# Mutating a nanobody against the UPF0305 protein RE474_00030

The target was the UPF0305 protein RE474_00030 from Methanosarcinaceae, or possibly one domain of it. The modelled site spanned several helices and neighbouring loops.

Target sequence: MGRIICKAAREYLCTNGGFHINTCELLLLLKKEAANISSEYLARMNEKEAGDIQSPHGSLQYNIQCLARYNRKKYSELKERDCSEISKEIDIGKLEDFTFRINKYMDGYAPGQRDLKEYTRIISTYLTFIAKEPLHPPGMYVNENQTIFENNGAYYCPAKTKHILEEMSLCKYCVCRATD

Starting binder, a nanobody: QVQLVETGGGLVQPGGSLRLSCTASGFSFRFFLMNWVRQAPGKGLEWLSGIDGGGFFTYYADSVKGRFTISRDNAKNTLYLQMNSLQPDDTAVYFCAKLGVHLELGVVIYGDEDYWGQGTQVTVSS

The two are predicted to dock like this:
């Protein structure tokens, strides 16, 4: 069974015995990989966030701007975060499956867009294995009347029950709970 | 090569219904958020509705909520818009659009790779 992990995690595992990585080590590897994202790509992302999140073109435009803002915030957060409080061991099997799913999907969705693929993978990995925060922020619409929401310290996604059945879905790793 | 072909437009009386279809080719249709957009004579583009790749997240502009229904059939690479209770100000060219965004993965949004069909004319008049 082939191992498909992020470049930095693979390099670490090869160098250090290959069987264990904790949240601090993963964070440092993600920071190393983030340094390889071009400054031109990052400048383009910052320009997009200058837009008004209250765009008048419905819940889709709101979701697009909301998600872009969330990802940019989390990217800045992961780059500035210290390891001093992070020591939990990570399930390598889960990390490998997660990395496989996102790489496979991004290769189909946006072939040849290296910076987009890496930006997305780094943020999603951070949210899932380090921050323990949802892949989609609270307030995003799943339909006309339902949103992703937080209640009593837990996150909920009304779409989770159906989306988790998708072959390459990341929902099985997302902290959001189903609402049904 | 991405291609989007809209069909199903025509002339209809006020209060009538039409169903638009958009056949997609040249990309893996099931991955992409698909949209309907319209342009009335002398006006700008108006976004109407969107649907995610899996068909679970649907979105509507206020102007069409309750009257229009977006759907997709991924086995046929086809996007649909059922339009009911049509009125004269629904008269427009209707376009199927592929946006370069994927909300289910938390993928960062970029709009530089948007693709549009040639459109289909809808005319609502007595």

All structures and effects on binding came from computational prediction, not from experiments. Residues are numbered sequentially along each chain, not by an antibody scheme. Each candidate was made from and compared with the template, meaning the best design so far.

1. Glycine 106, in the binder's third antigen-binding loop (CDR3), was mutated to alanine. Its backbone had hydrogen-bonded to target Asn71. The modelled interaction got stronger, and this candidate became the template. Alanine kept the bond and added contact with target Leu135, suggesting that its methyl group filled a small hydrophobic space. Elsewhere, binder Phe57 reached target Tyr141, while binder Phe56 left target Glu166.

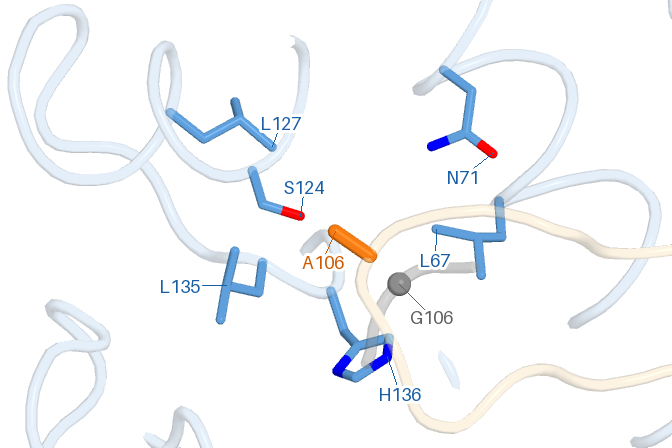
Glycine 106 to alanine near target Asn71 and Leu135, with the old residue gray, the new orange and the target's residues blue. Each close-up shows one of several predicted models, with close polar atoms joined by dashes; the text follows the consensus of the predictions, so the two can differ.

2. In CDR1, phenylalanine 31, which lay against target Tyr105, Gly108 and Tyr109, was changed to asparagine. The mutation was predicted to be very damaging and was dropped. The binder could not be placed with confidence. A small polar amide was probably a poor substitute for a ring beside two tyrosines.

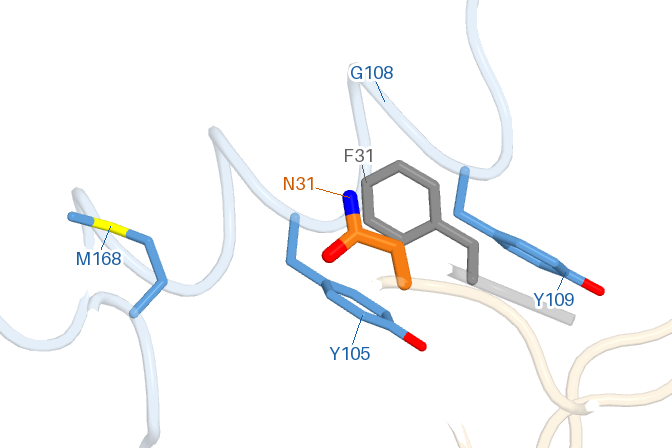
Phenylalanine 31 to asparagine, with target Tyr105, Gly108 and Tyr109.

3. Leucine 105 to valine shortened a CDR3 side chain that touched target Tyr105, Met106, Thr120 and Leu170. The modelled interaction got weaker, so the template stayed. Valine preserved a backbone hydrogen bond to target His136 but no longer reached Met106 or Leu170. New contacts from binder Phe56 and Glu104 apparently did not compensate in this setting.

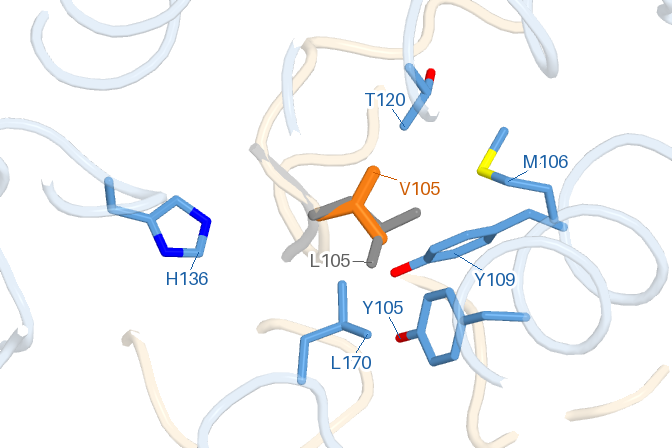
Leucine 105 to valine, with target Tyr105, Met106, Thr120 and Leu170.

4. Valine 107 of CDR3, nestled among target Asn71, Tyr119, Thr120 and Ile123, was mutated to threonine. Predicted to be harmful, the change was discarded. Only the Thr120 contact survived. Threonine has nearly the shape of valine, so the likely cost was putting a hydroxyl in a largely hydrophobic patch.

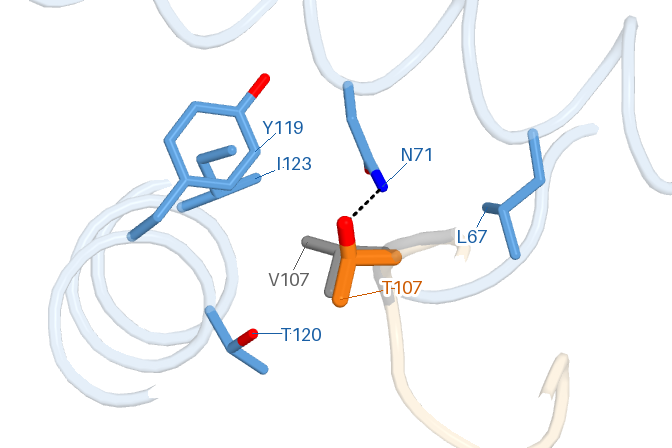
Valine 107 to threonine, with target Tyr119, Thr120 and Ile123.

5. This candidate combined leucine 33 to tryptophan (CDR1), threonine 58 to alanine (CDR2) and tyrosine 110 to phenylalanine (CDR3). Leu33 had grazed target Leu60, Thr58 had shared a backbone hydrogen bond with target Val142, and Tyr110 had rested on target Met45, Lys48, Glu49 and Ile64. The set was predicted to be strongly deleterious and was not kept. No reliable complex emerged. Tryptophan's bulk or either lost hydroxyl could have been responsible.

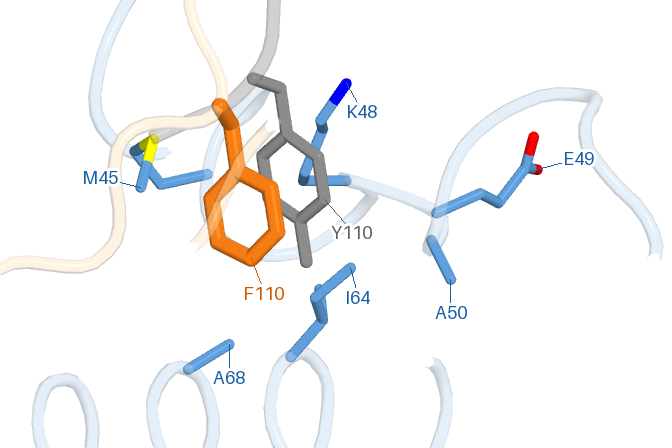
Tyrosine 110 to phenylalanine, with target Met45, Lys48, Glu49 and Ile64.

6. Glutamate 104 in CDR3 was mutated to aspartate. It had lain against target Tyr105 and hydrogen-bonded to it, with a backbone bond to target His136 as well. The modelled interaction became much weaker, and glutamate stayed. The binder's position was uncertain, but since aspartate keeps the charge and is one carbon shorter, reach probably mattered.

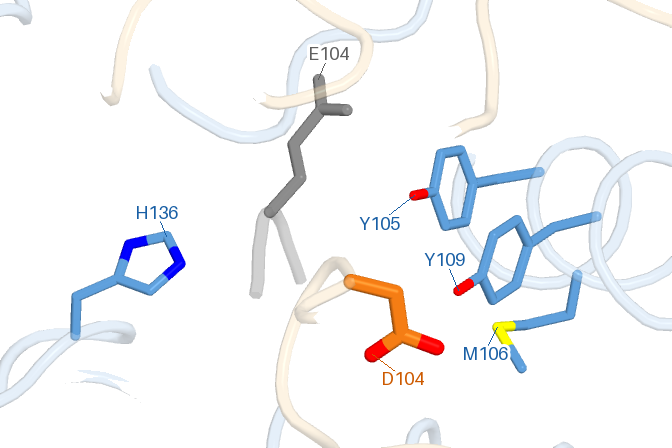
Glutamate 104 to aspartate, with target Tyr105 and His136.

7. Glutamate 104 to phenylalanine replaced the same partner of target Tyr105 and His136 with an aromatic ring. This was predicted to be very harmful, leaving the template unchanged. Again there was no dependable placement. Phenylalanine is bulkier and lacks a polar tip, so both results suggested a need for a hydrogen-bonding group at glutamate's distance.

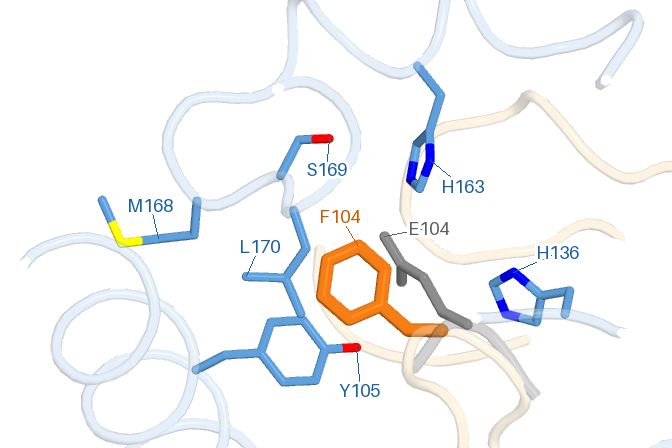
Glutamate 104 to phenylalanine, with target Tyr105, His136 and Met168.

8. Phenylalanine 57 to methionine and tyrosine 59 to arginine, both in CDR2, came with isoleucine 109 to valine in CDR3. Phe57 had touched target His136, Met140, Tyr141, Val142 and Ile148. Tyr59 had met target Ser59 and Leu60 and hydrogen-bonded to Asn63, while Ile109 had contacted target Met106, Tyr109 and Leu116. The candidate was rejected after the modelled interaction weakened sharply. Its binding geometry was unresolved. Losing two rings and trimming a hydrophobic side chain may have removed too much packing, though the effects could not be separated.

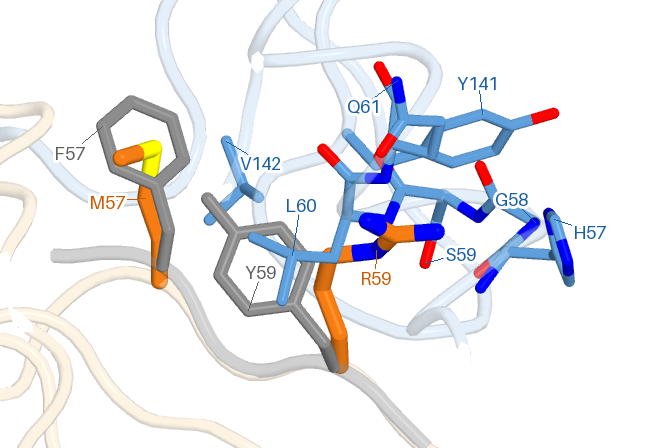
Phenylalanine 57 to methionine and tyrosine 59 to arginine, overlaid on the earlier design's pose near target Ser59, Leu60, Tyr141 and Val142.

9. Glycine 54 to leucine in CDR2 accompanied alanine 97 to phenylalanine and histidine 102 to tyrosine in CDR3. Only His102 had made steady contact, with target Tyr109. Together the mutations were predicted to be highly damaging, and none was kept. The complex could not be modelled convincingly. All three added bulk, which might have distorted the binder's loops or crowded the interface.

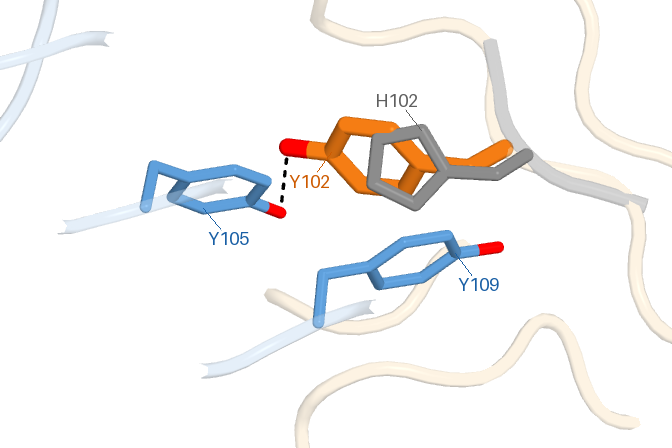
Histidine 102 to tyrosine, with target Tyr105 and Tyr109.

10. Leucine 103 to isoleucine altered a CDR3 residue that touched target Ile64 and Leu67 and made a backbone hydrogen bond to His136. The mutation was predicted to be beneficial and entered the template. Isoleucine kept both hydrophobic contacts, although the bond was absent from this model. Binder Phe56 gained target Lys162 and Glu166, and binder Phe57 lost target Met140. The different branching may have reseated the binder, but the contacts offered no clear explanation.

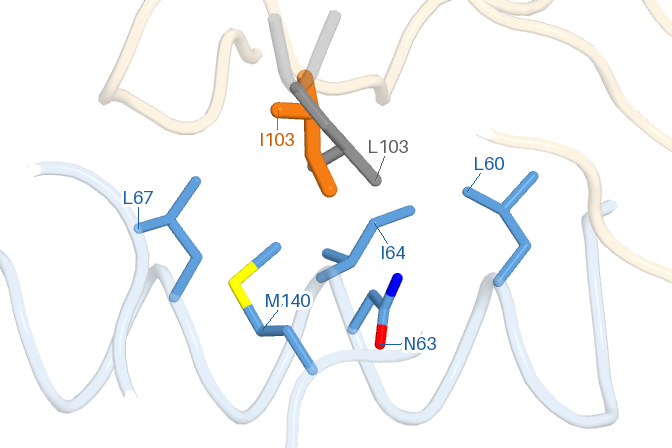
Leucine 103 to isoleucine, with target Ile64 and Leu67.

11. Alanine 106 to glycine restored the original CDR3 residue, removing the methyl group that touched target Leu135. The modelled interaction got far weaker, so alanine remained. No trustworthy arrangement was found. In keeping with the first candidate, glycine probably left a gap and made the loop more flexible.

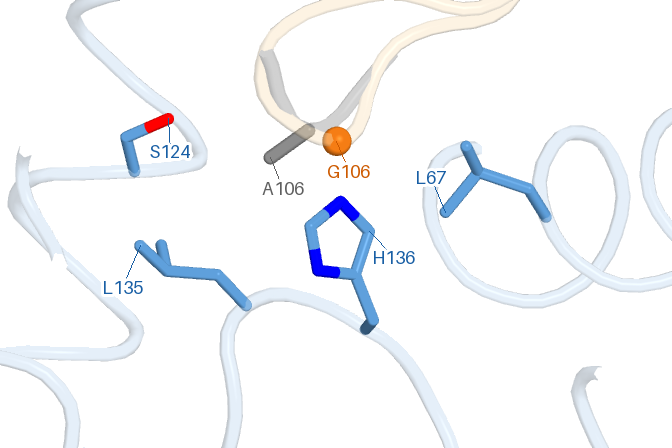
Alanine 106 to glycine, with target Leu135 and His136.

12. Phenylalanine 31 to asparagine was combined with glycine 53 to proline (CDR2) and glutamate 104 to proline. Phe31 had touched target Tyr105, Gly108, Tyr109 and Met168, Glu104 had hydrogen-bonded to Tyr105, and Gly53 had no lasting contact. The combination was predicted to be severely deleterious and was set aside. It gave no credible placement. Two of these mutations had already fared badly alone, and the prolines may also have strained the loops.

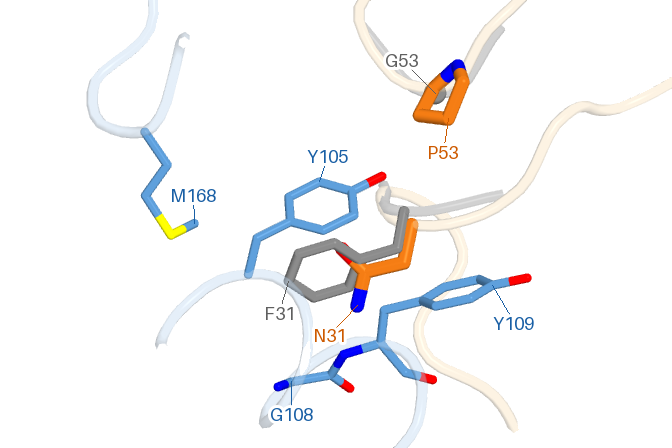
Phenylalanine 31 to asparagine and glycine 53 to proline, overlaid on the earlier design's pose near target Tyr105 and Tyr109.

13. Phenylalanine 32 to histidine in CDR1 joined histidine 102 to asparagine and leucine 105 to valine in CDR3. Phe32 and His102 had both leaned on target Tyr109, and Leu105 on target Tyr105, Met106, Thr120 and Leu170. The trio was predicted to be advantageous, and all three were carried forward. His32 and Asn102 kept the Tyr109 contacts, and Asn102 added a hydrogen bond to target Tyr105, while Val105 again lost Met106 and Leu170. The new bond may have outweighed that loss, but no single mutation could be credited, and valine alone had been unfavorable in an earlier template.

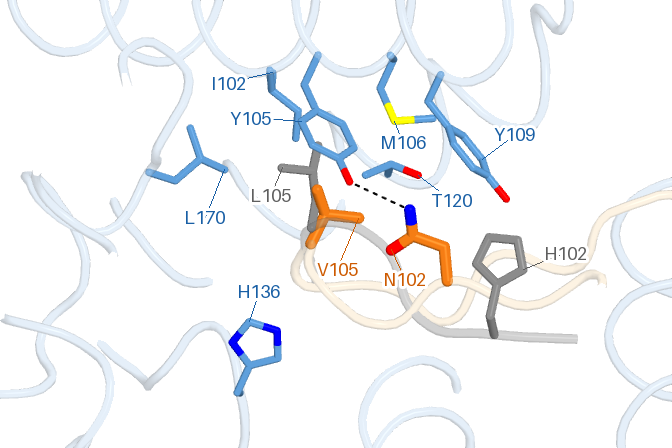
Leucine 105 to valine and histidine 102 to asparagine, with target Tyr105, Tyr109 and Thr120.

14. Aspartate 114 to glutamate lengthened a CDR3 residue that only brushed target Gln54. Predicted to be helpful, it joined the template. Glu114 made no consistent target contact. Binder Phe57 gained target Ile148 and binder Ile109 lost target Met106, but these shifts did not explain the result.

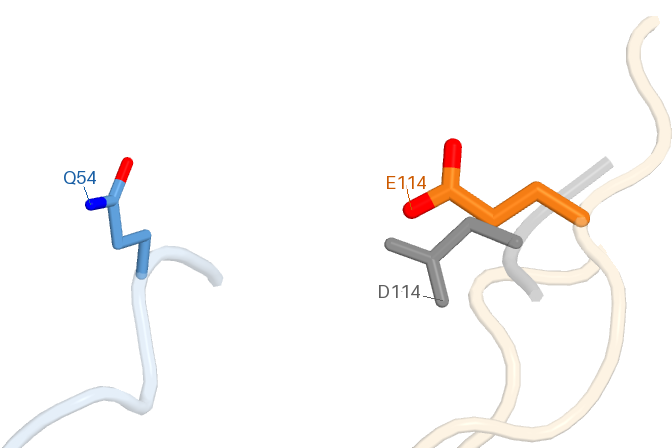
Aspartate 114 to glutamate, with target Gln54.

15. Phenylalanine 31 to asparagine was tried alone on the updated template, where the ring covered target Tyr105, Gly108, Tyr109 and Met168. The modelled interaction got much weaker, and phenylalanine was retained. Asparagine touched both tyrosines and made a backbone hydrogen bond to Tyr105, but lost Gly108 and Met168. The salt bridge from binder Arg30 to target Glu166 also vanished, as did contacts from binder Trp47 to target Pro56 and His57. Although binder Phe57 and Ile103 gained contacts, the losses suggested that the ring helped seat the whole binder.

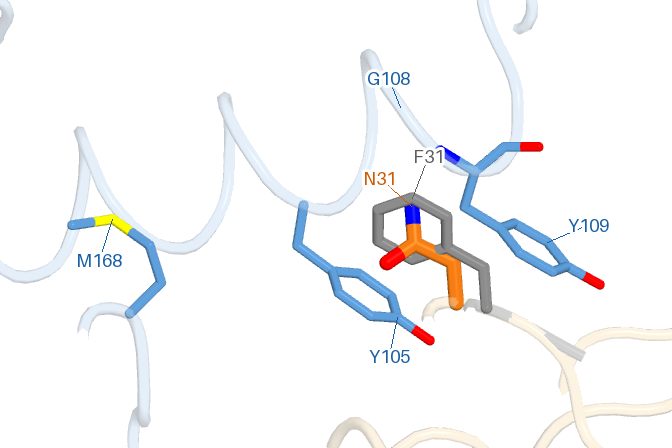
Phenylalanine 31 to asparagine, with target Tyr105, Gly108, Tyr109 and Met168.

The best design was candidate 14. It carried phenylalanine 32 to histidine, histidine 102 to asparagine, leucine 103 to isoleucine, leucine 105 to valine, glycine 106 to alanine and aspartate 114 to glutamate. Its modelled interaction was far stronger than that of the starting binder, though confidence in the interface was moderate.

Final sequence: QVQLVETGGGLVQPGGSLRLSCTASGFSFRFHLMNWVRQAPGKGLEWLSGIDGGGFFTYYADSVKGRFTISRDNAKNTLYLQMNSLQPDDTAVYFCAKLGVNIEVAVVIYGDEEYWGQGTQVTVSS

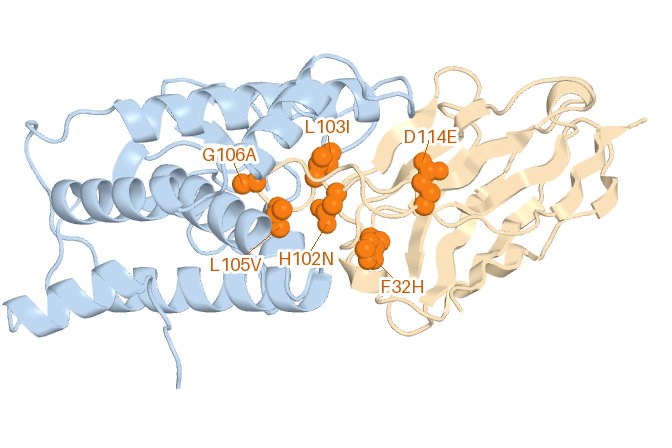
The final complex, with the target pale blue, the binder pale orange and the mutated side chains as orange spheres.

Overall, the predictions favored a CDR3 with closely fitted hydrophobic side chains: Ile103 against target Ile64 and Leu67, Ala106 against Leu135, and Val107 against Tyr119 and Ile123. Backbone hydrogen bonds to target Asn71 and His136 held this loop in place. Around target Tyr105 and Tyr109, the models preferred a phenylalanine ring at binder position 31 and glutamate's full reach at 104, while His32, Asn102 and Val105 were supported only as a group. The binder's aromatic Phe57 and Tyr59 extended the interface but were never tested singly, and Glu114 was favored for no evident reason. The predictions argued against a small polar residue at 31, a shorter or aromatic one at 104, glycine at 106 and a hydroxyl at 107.